A binder for the S1 motif domain of mouse zinc finger CCHC domain-containing protein 17 faced a mixed chemical problem. The site displayed methionine, leucine and aromatic side chains on its strands, alongside flexible, positively charged lysines and arginines.

Target sequence: YTIFQGEVAMVTDYGAFIKIPGCRKQGLVHRTHMSSCRVDKPSEIVDVGDKVWVKLIGREMKNDRIKVSLSMK

Starting minibinder, 80 residues: SSARQVALLRAVFNSVPRLVRALLATGRKFSRSTVERLLRNVLDREIRIWTKRGFTEDDVYDNFDLIVDAMRDDIRRLIQ

Computed backbone of the complex, before any changes:
Amino acid sequence: YTIFQGEVAMVTDYGAFIKIPGCRKQGLVHRTHMSSCRVDKPSEIVDVGDKVWVKLIGREMKNDRIKVSLSMK
Amino acid sequence: SSARQVALLRAVFNSVPRLVRALLATGRKFSRSTVERLLRNVLDREIRIWTKRGFTEDDVYDNFDLIVDAMRDDIRRLIQ
């Protein structure tokens, strides 16, 4: 899996959206992929602007589009 | 630019959860095709708004897909 450092762009109850270096697209760290422990409040794990290490766990092509799924686990 | 893409993400994020939360508040279940149609209507509206501002349809689709994936558990709860 590809591992890189990204910057947190937005934090929601559903997870964190990550700026991907050199890319116009953001990726998603779903809250179930933020910690080995259950995460009820993603804002308790990360803040906007944080630099976080993420693993690319999915690159799904759908309708000629690429969706980027990330993990902090 | 990264700042423009984050602004689009924030704007599109507002509309999808508004729809999903409103549907959940009804306490009703819906067919998959009904939920997909309602989400498509939101997408089409965001495309109209943001393409006038110099974003591509792909920019809007990409952010929309991320948000729908983020809310996948809530969306699943809507479906029969």

All structures and shifts in binding described here were computed, and none was checked by measurement.

In the starting model, the binder's helix 1 lay against target A9, M10, T12, Y14 and F17. Helix 3 reached target Y14, F17, L28 and H30, and its aspartates paired with target R24, K25 and R65. Each trial was made from, and compared with, the best design so far, called the template.

In trial 1, I67→S made predicted affinity far lower. Binder I67, in helix 3, had rested on target F17, and with serine there the binder could not be placed reliably. A small hydroxyl side chain was probably a poor substitute for hydrocarbon against that ring.

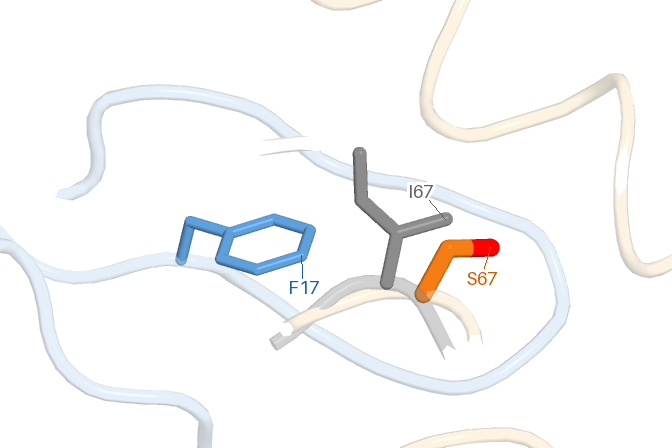
The binder's I67→S edit beside target F17, with the old side chain gray, the new one orange and the target blue. Throughout, dashed lines are the polar contacts of just the one model drawn; the text counts only contacts that most of the models share.

Trial 2, R10→E, left computed binding about level, so the template stayed. Arginine and glutamate at this helix 1 position both lay against target M10, suggesting that the contact relied on the side chain's carbon stem more than its charge.

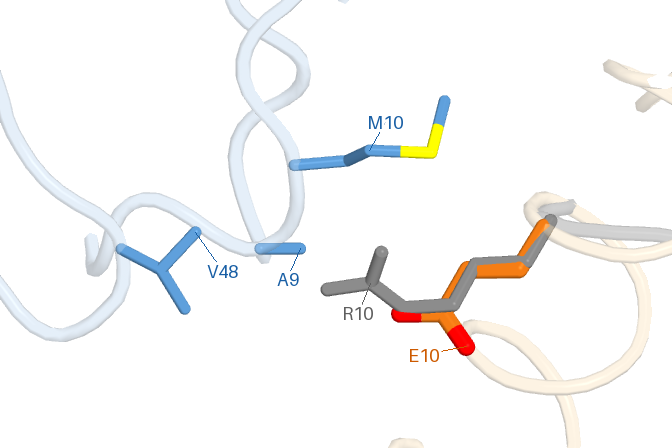
Binder R10→E with target A9, M10 and V48.

Trial 3 combined L38→K + I67→S and gave a far poorer predicted binder, with no dependable pose. Binder L38, in helix 2, had made no lasting target contact. Removing the isoleucine from target F17 had already caused a large drop alone, so the lysine's effect could not be read.

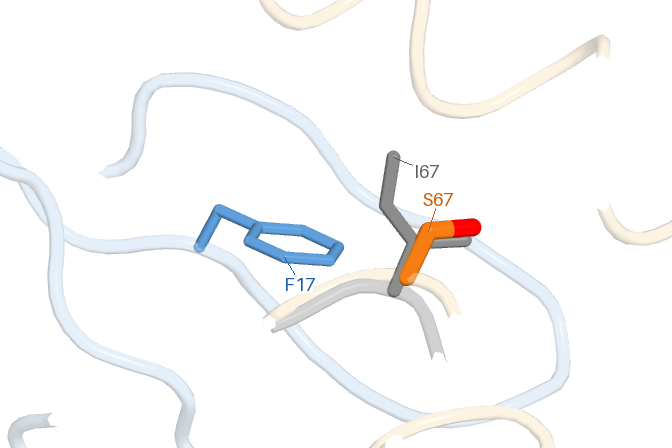
Binder I67→S next to target F17.

With R10→I in trial 4, computed binding went down sharply. The arginine had touched target M10, but the variant's placement was too uncertain to assign contacts. Since glutamate had been tolerated, lost charge was an unlikely cause. Isoleucine's branching close to the backbone may have fitted this helical site badly.

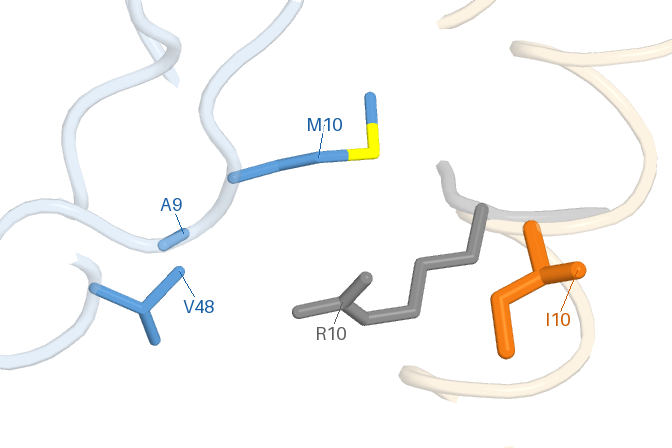
Binder R10→I, laid onto the earlier design's pose, with target A9, M10 and V48.

Trial 5, Y61→L + N63→S, gave higher predicted affinity and became the template. In helix 3, leucine kept the tyrosine's packing against target R65, while serine gave up the asparagine's glancing touch on target Q26. Binder D58 went from a salt bridge with target R65 to simple packing, and binder R21 gained a salt bridge to target D13 and a hydrogen bond to target Y14. Those new polar contacts may have contributed, but neither edit could be credited separately.

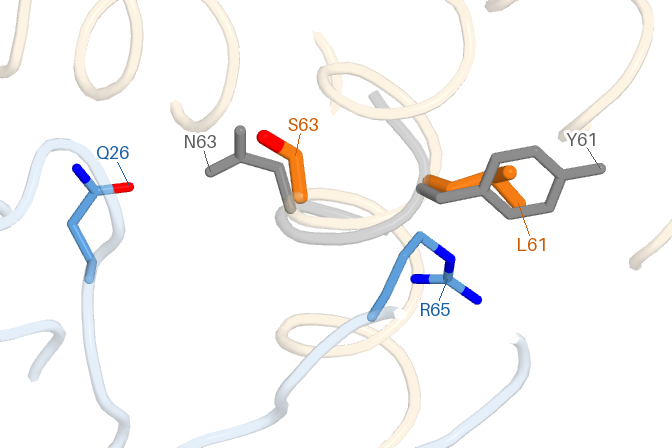
Binder Y61→L + N63→S with target Q26 and R65.

In trial 6, E46→N was expected to help, and it was carried forward. Neither side chain at this helix 2 position engaged the target consistently, so the contacts did not explain the gain.

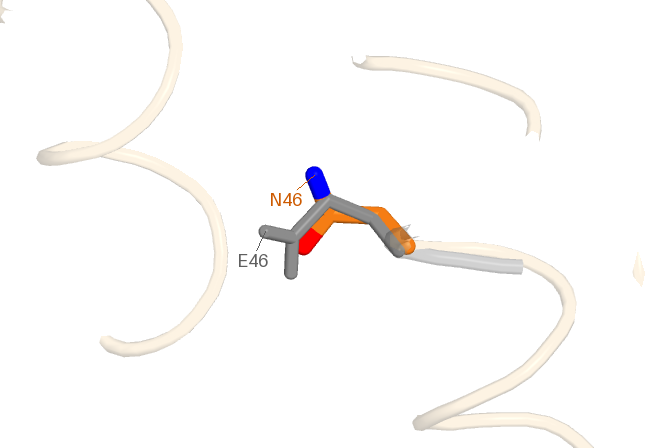
Binder E46→N, with no target residue near enough to be drawn.

Trial 7, F13→T + L66→H, sent computed binding far down. Binder F13 had covered target M10, T12 and Y14 from helix 1, and binder L66 had met target F17 and Q26 from helix 3. No convincing complex remained. Putting polar groups into both helices' nonpolar faces was a plausible cause, though either edit might have dominated.

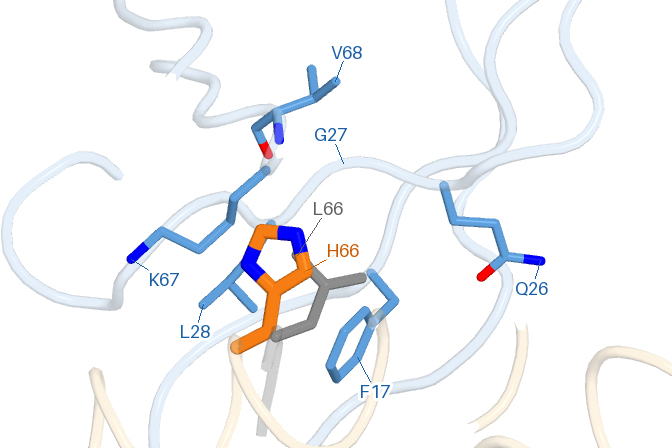
Binder L66→H among target F17, Q26, G27, L28, K67 and V68.

For D69→S + R72→F, in trial 8, predicted affinity was much lower. In helix 3, D69 had lain against target L28 and K67, forming a salt bridge with the lysine, and R72 had leaned on target H30. The variant had no well-defined position on the target. Serine could not supply the lost charge, and a rigid ring may have replaced the flexible arginine poorly, but the two effects were not separated.

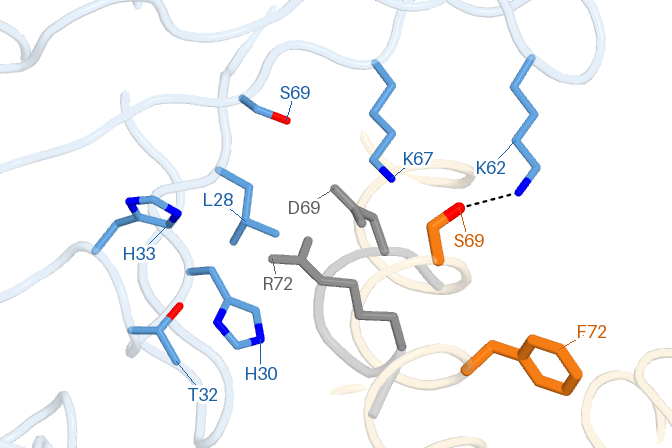
Binder D69→S + R72→F with nearby target residues, including L28, H30 and K67.

Trial 9, P17→L, produced a better predicted binder, which became the template. The helix 1 proline had made no persistent target contact, whereas leucine reached target Y14. Binder L61 gained a backbone hydrogen bond to target R65, and binder L66 added packing against target G27 and K67, although binder Q5 lost packing with target Q26 and binder V6 with target K19 and Q26. Leucine probably helped by covering the tyrosine ring, and perhaps by restoring the backbone NH that proline lacks.

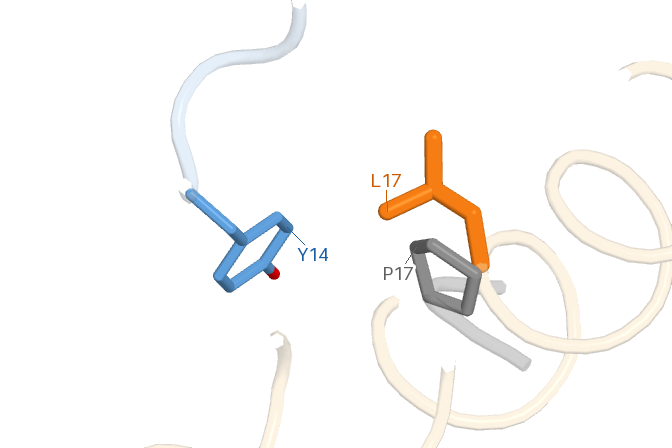
Binder P17→L beside target Y14.

F13→Q, in trial 10, was expected to hurt. Glutamine retained the contact with target T12 but lost M10 and Y14. Packing also lapsed between binder L66 and target G27, and between binder D69 and target K67. A flexible amide apparently covered this patch less well than a flat ring.

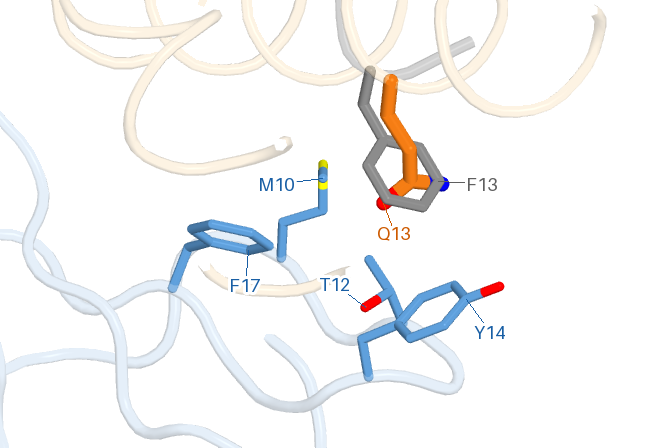
Binder F13→Q with target M10, T12, Y14 and F17.

Trial 11, D62→E, left predicted affinity essentially unchanged and was not kept. The helix 3 aspartate had formed salt bridges with target K25 and R65. Glutamate kept the bridge to K25 but only packed against R65, and binder L61 lost its backbone hydrogen bond. Keeping the negative charge seemed sufficient among these mobile basic side chains.

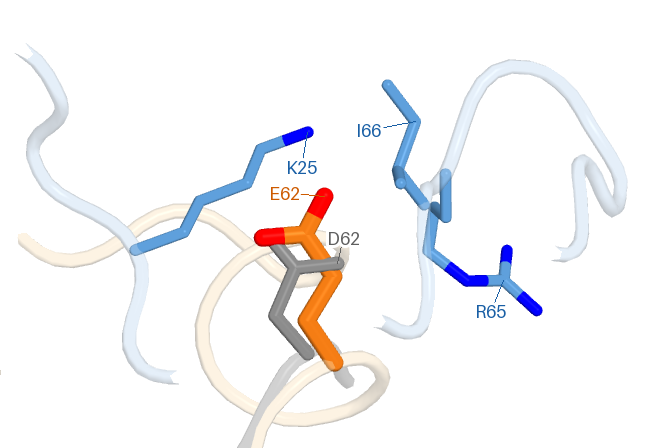
Binder D62→E with target K25, R65 and I66.

Computed binding went down in trial 12, with L9→Q + F13→L. In helix 1, Q9 still met target M10 and F17, and it hydrogen-bonded to target Q26 where leucine had packed. Binder L13 held target M10 and T12 but missed Y14. Binder V6 and D58 lost their packing on target A9 and R65, respectively, and binder D59 lost its salt bridge with target R24. The new hydrogen bond apparently did not repay these losses, which could not be assigned to one edit.

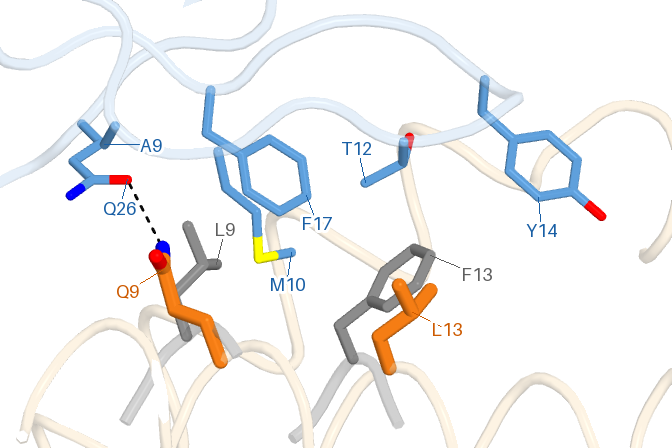
Binder L9→Q + F13→L with target A9, M10, T12, Y14, F17 and Q26.

In trial 13, R10→Y made little difference to computed binding, and the template kept its arginine. Tyrosine lay against target M10, as arginine and glutamate had. Unlike isoleucine, all three are unbranched at the beta carbon, which supported the idea that shape near the backbone mattered more than charge.

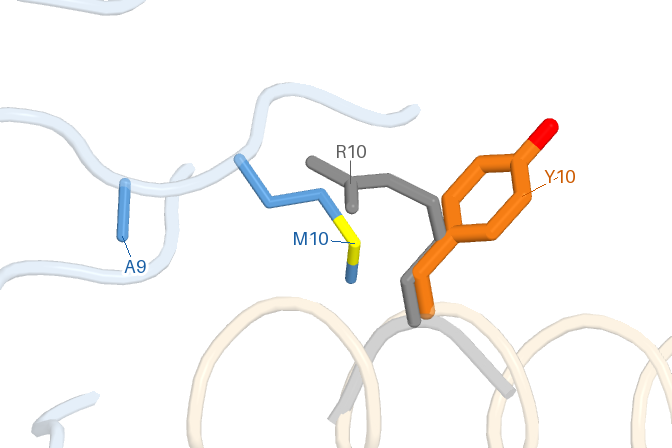
Binder R10→Y beside target A9 and M10.

Trial 14, Q5→W, lowered predicted affinity. Near the start of helix 1, tryptophan only grazed target R24 and Q26, just as glutamine had, while binder D62 lost its packing against target K25. The extra bulk brought no new contact, and the reason for the drop remained unclear.

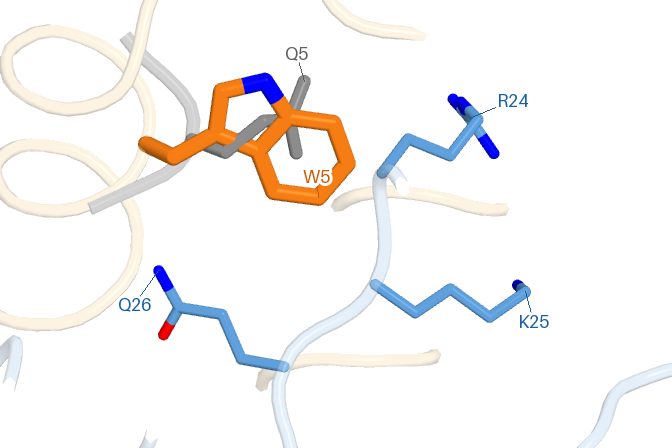
Binder Q5→W with target R24, K25 and Q26.

Trial 15 paired F13→V + L61→Q and yielded a poorer predicted binder. Valine touched target M10 and F17 but gave up T12 and Y14, while glutamine stayed against target R65 without the backbone hydrogen bond. Binder R21 picked up a salt bridge to target D13, but binder D62, D69 and R72 lost packing on target K25, L28 and H30, respectively. Either edit could have loosened the fit of helix 3.

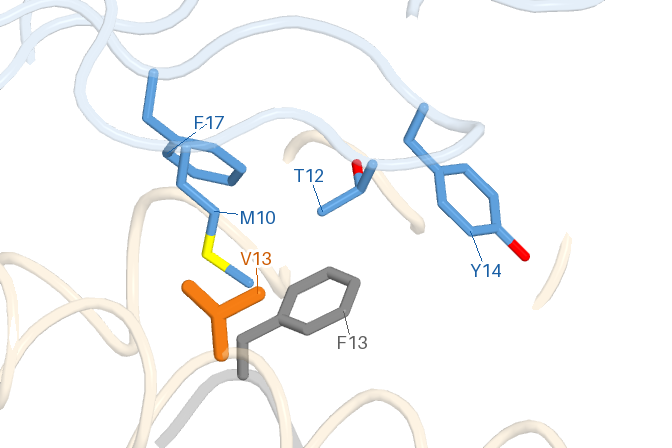
Binder F13→V with target M10, T12, Y14 and F17.

With F13→H in trial 16, predicted affinity was about the same, and the template stood. Histidine held target M10 and T12 but not Y14. Binder L61 lost its backbone hydrogen bond, and binder L66 its contact with target G27. The result suggested that a flat ring at binder position 13 mattered more than reaching target Y14.

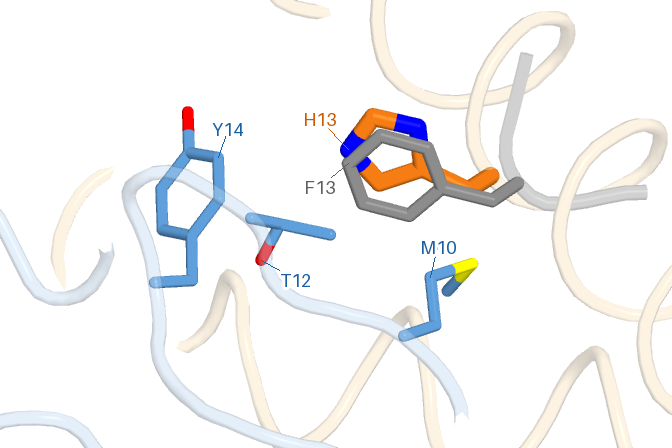
Binder F13→H with target M10, T12 and Y14.

The best design overall was the template from trial 9, carrying P17→L + E46→N + Y61→L + N63→S. Its predicted affinity was far higher than that of the starting design, and its interface was modelled with confidence.

Final sequence: SSARQVALLRAVFNSVLRLVRALLATGRKFSRSTVERLLRNVLDRNIRIWTKRGFTEDDVLDSFDLIVDAMRDDIRRLIQ

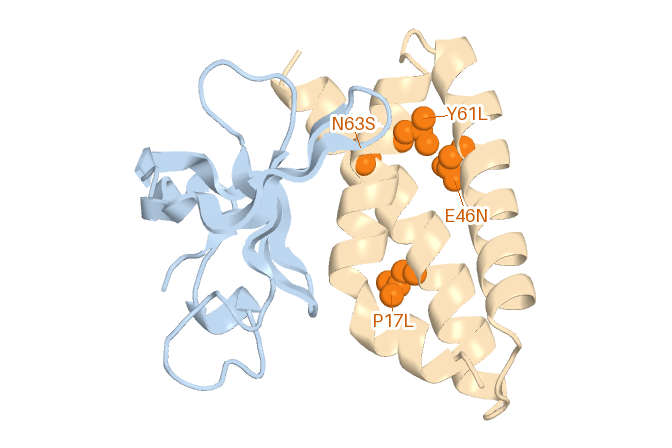
The whole final complex, with the target pale blue, the binder pale orange and side chains that differ from the start as orange spheres.

For this target, the predictions favored nonpolar cover over the strands. Binder L9, L66 and I67 met target F17, and binder L17 and M71 met target Y14. At binder position 13, a ring against target M10 and T12 fared best, whether phenylalanine or histidine. Around that core, the favored design kept acidic side chains at binder positions 59, 62, 65 and 69, facing target R24, K25, R65 and K67. Binder L61 and S63 were favored as a pair, and N46 for no visible reason, while position 10 accepted either charge or an aromatic ring.

The predictions argued against giving the binder serine at 67, isoleucine at 10, glutamine at 13 or tryptophan at 5. Polar replacements at 9, 61 and 66, and removal of D69 and R72, were also expected to hurt, although that evidence came only from combined edits.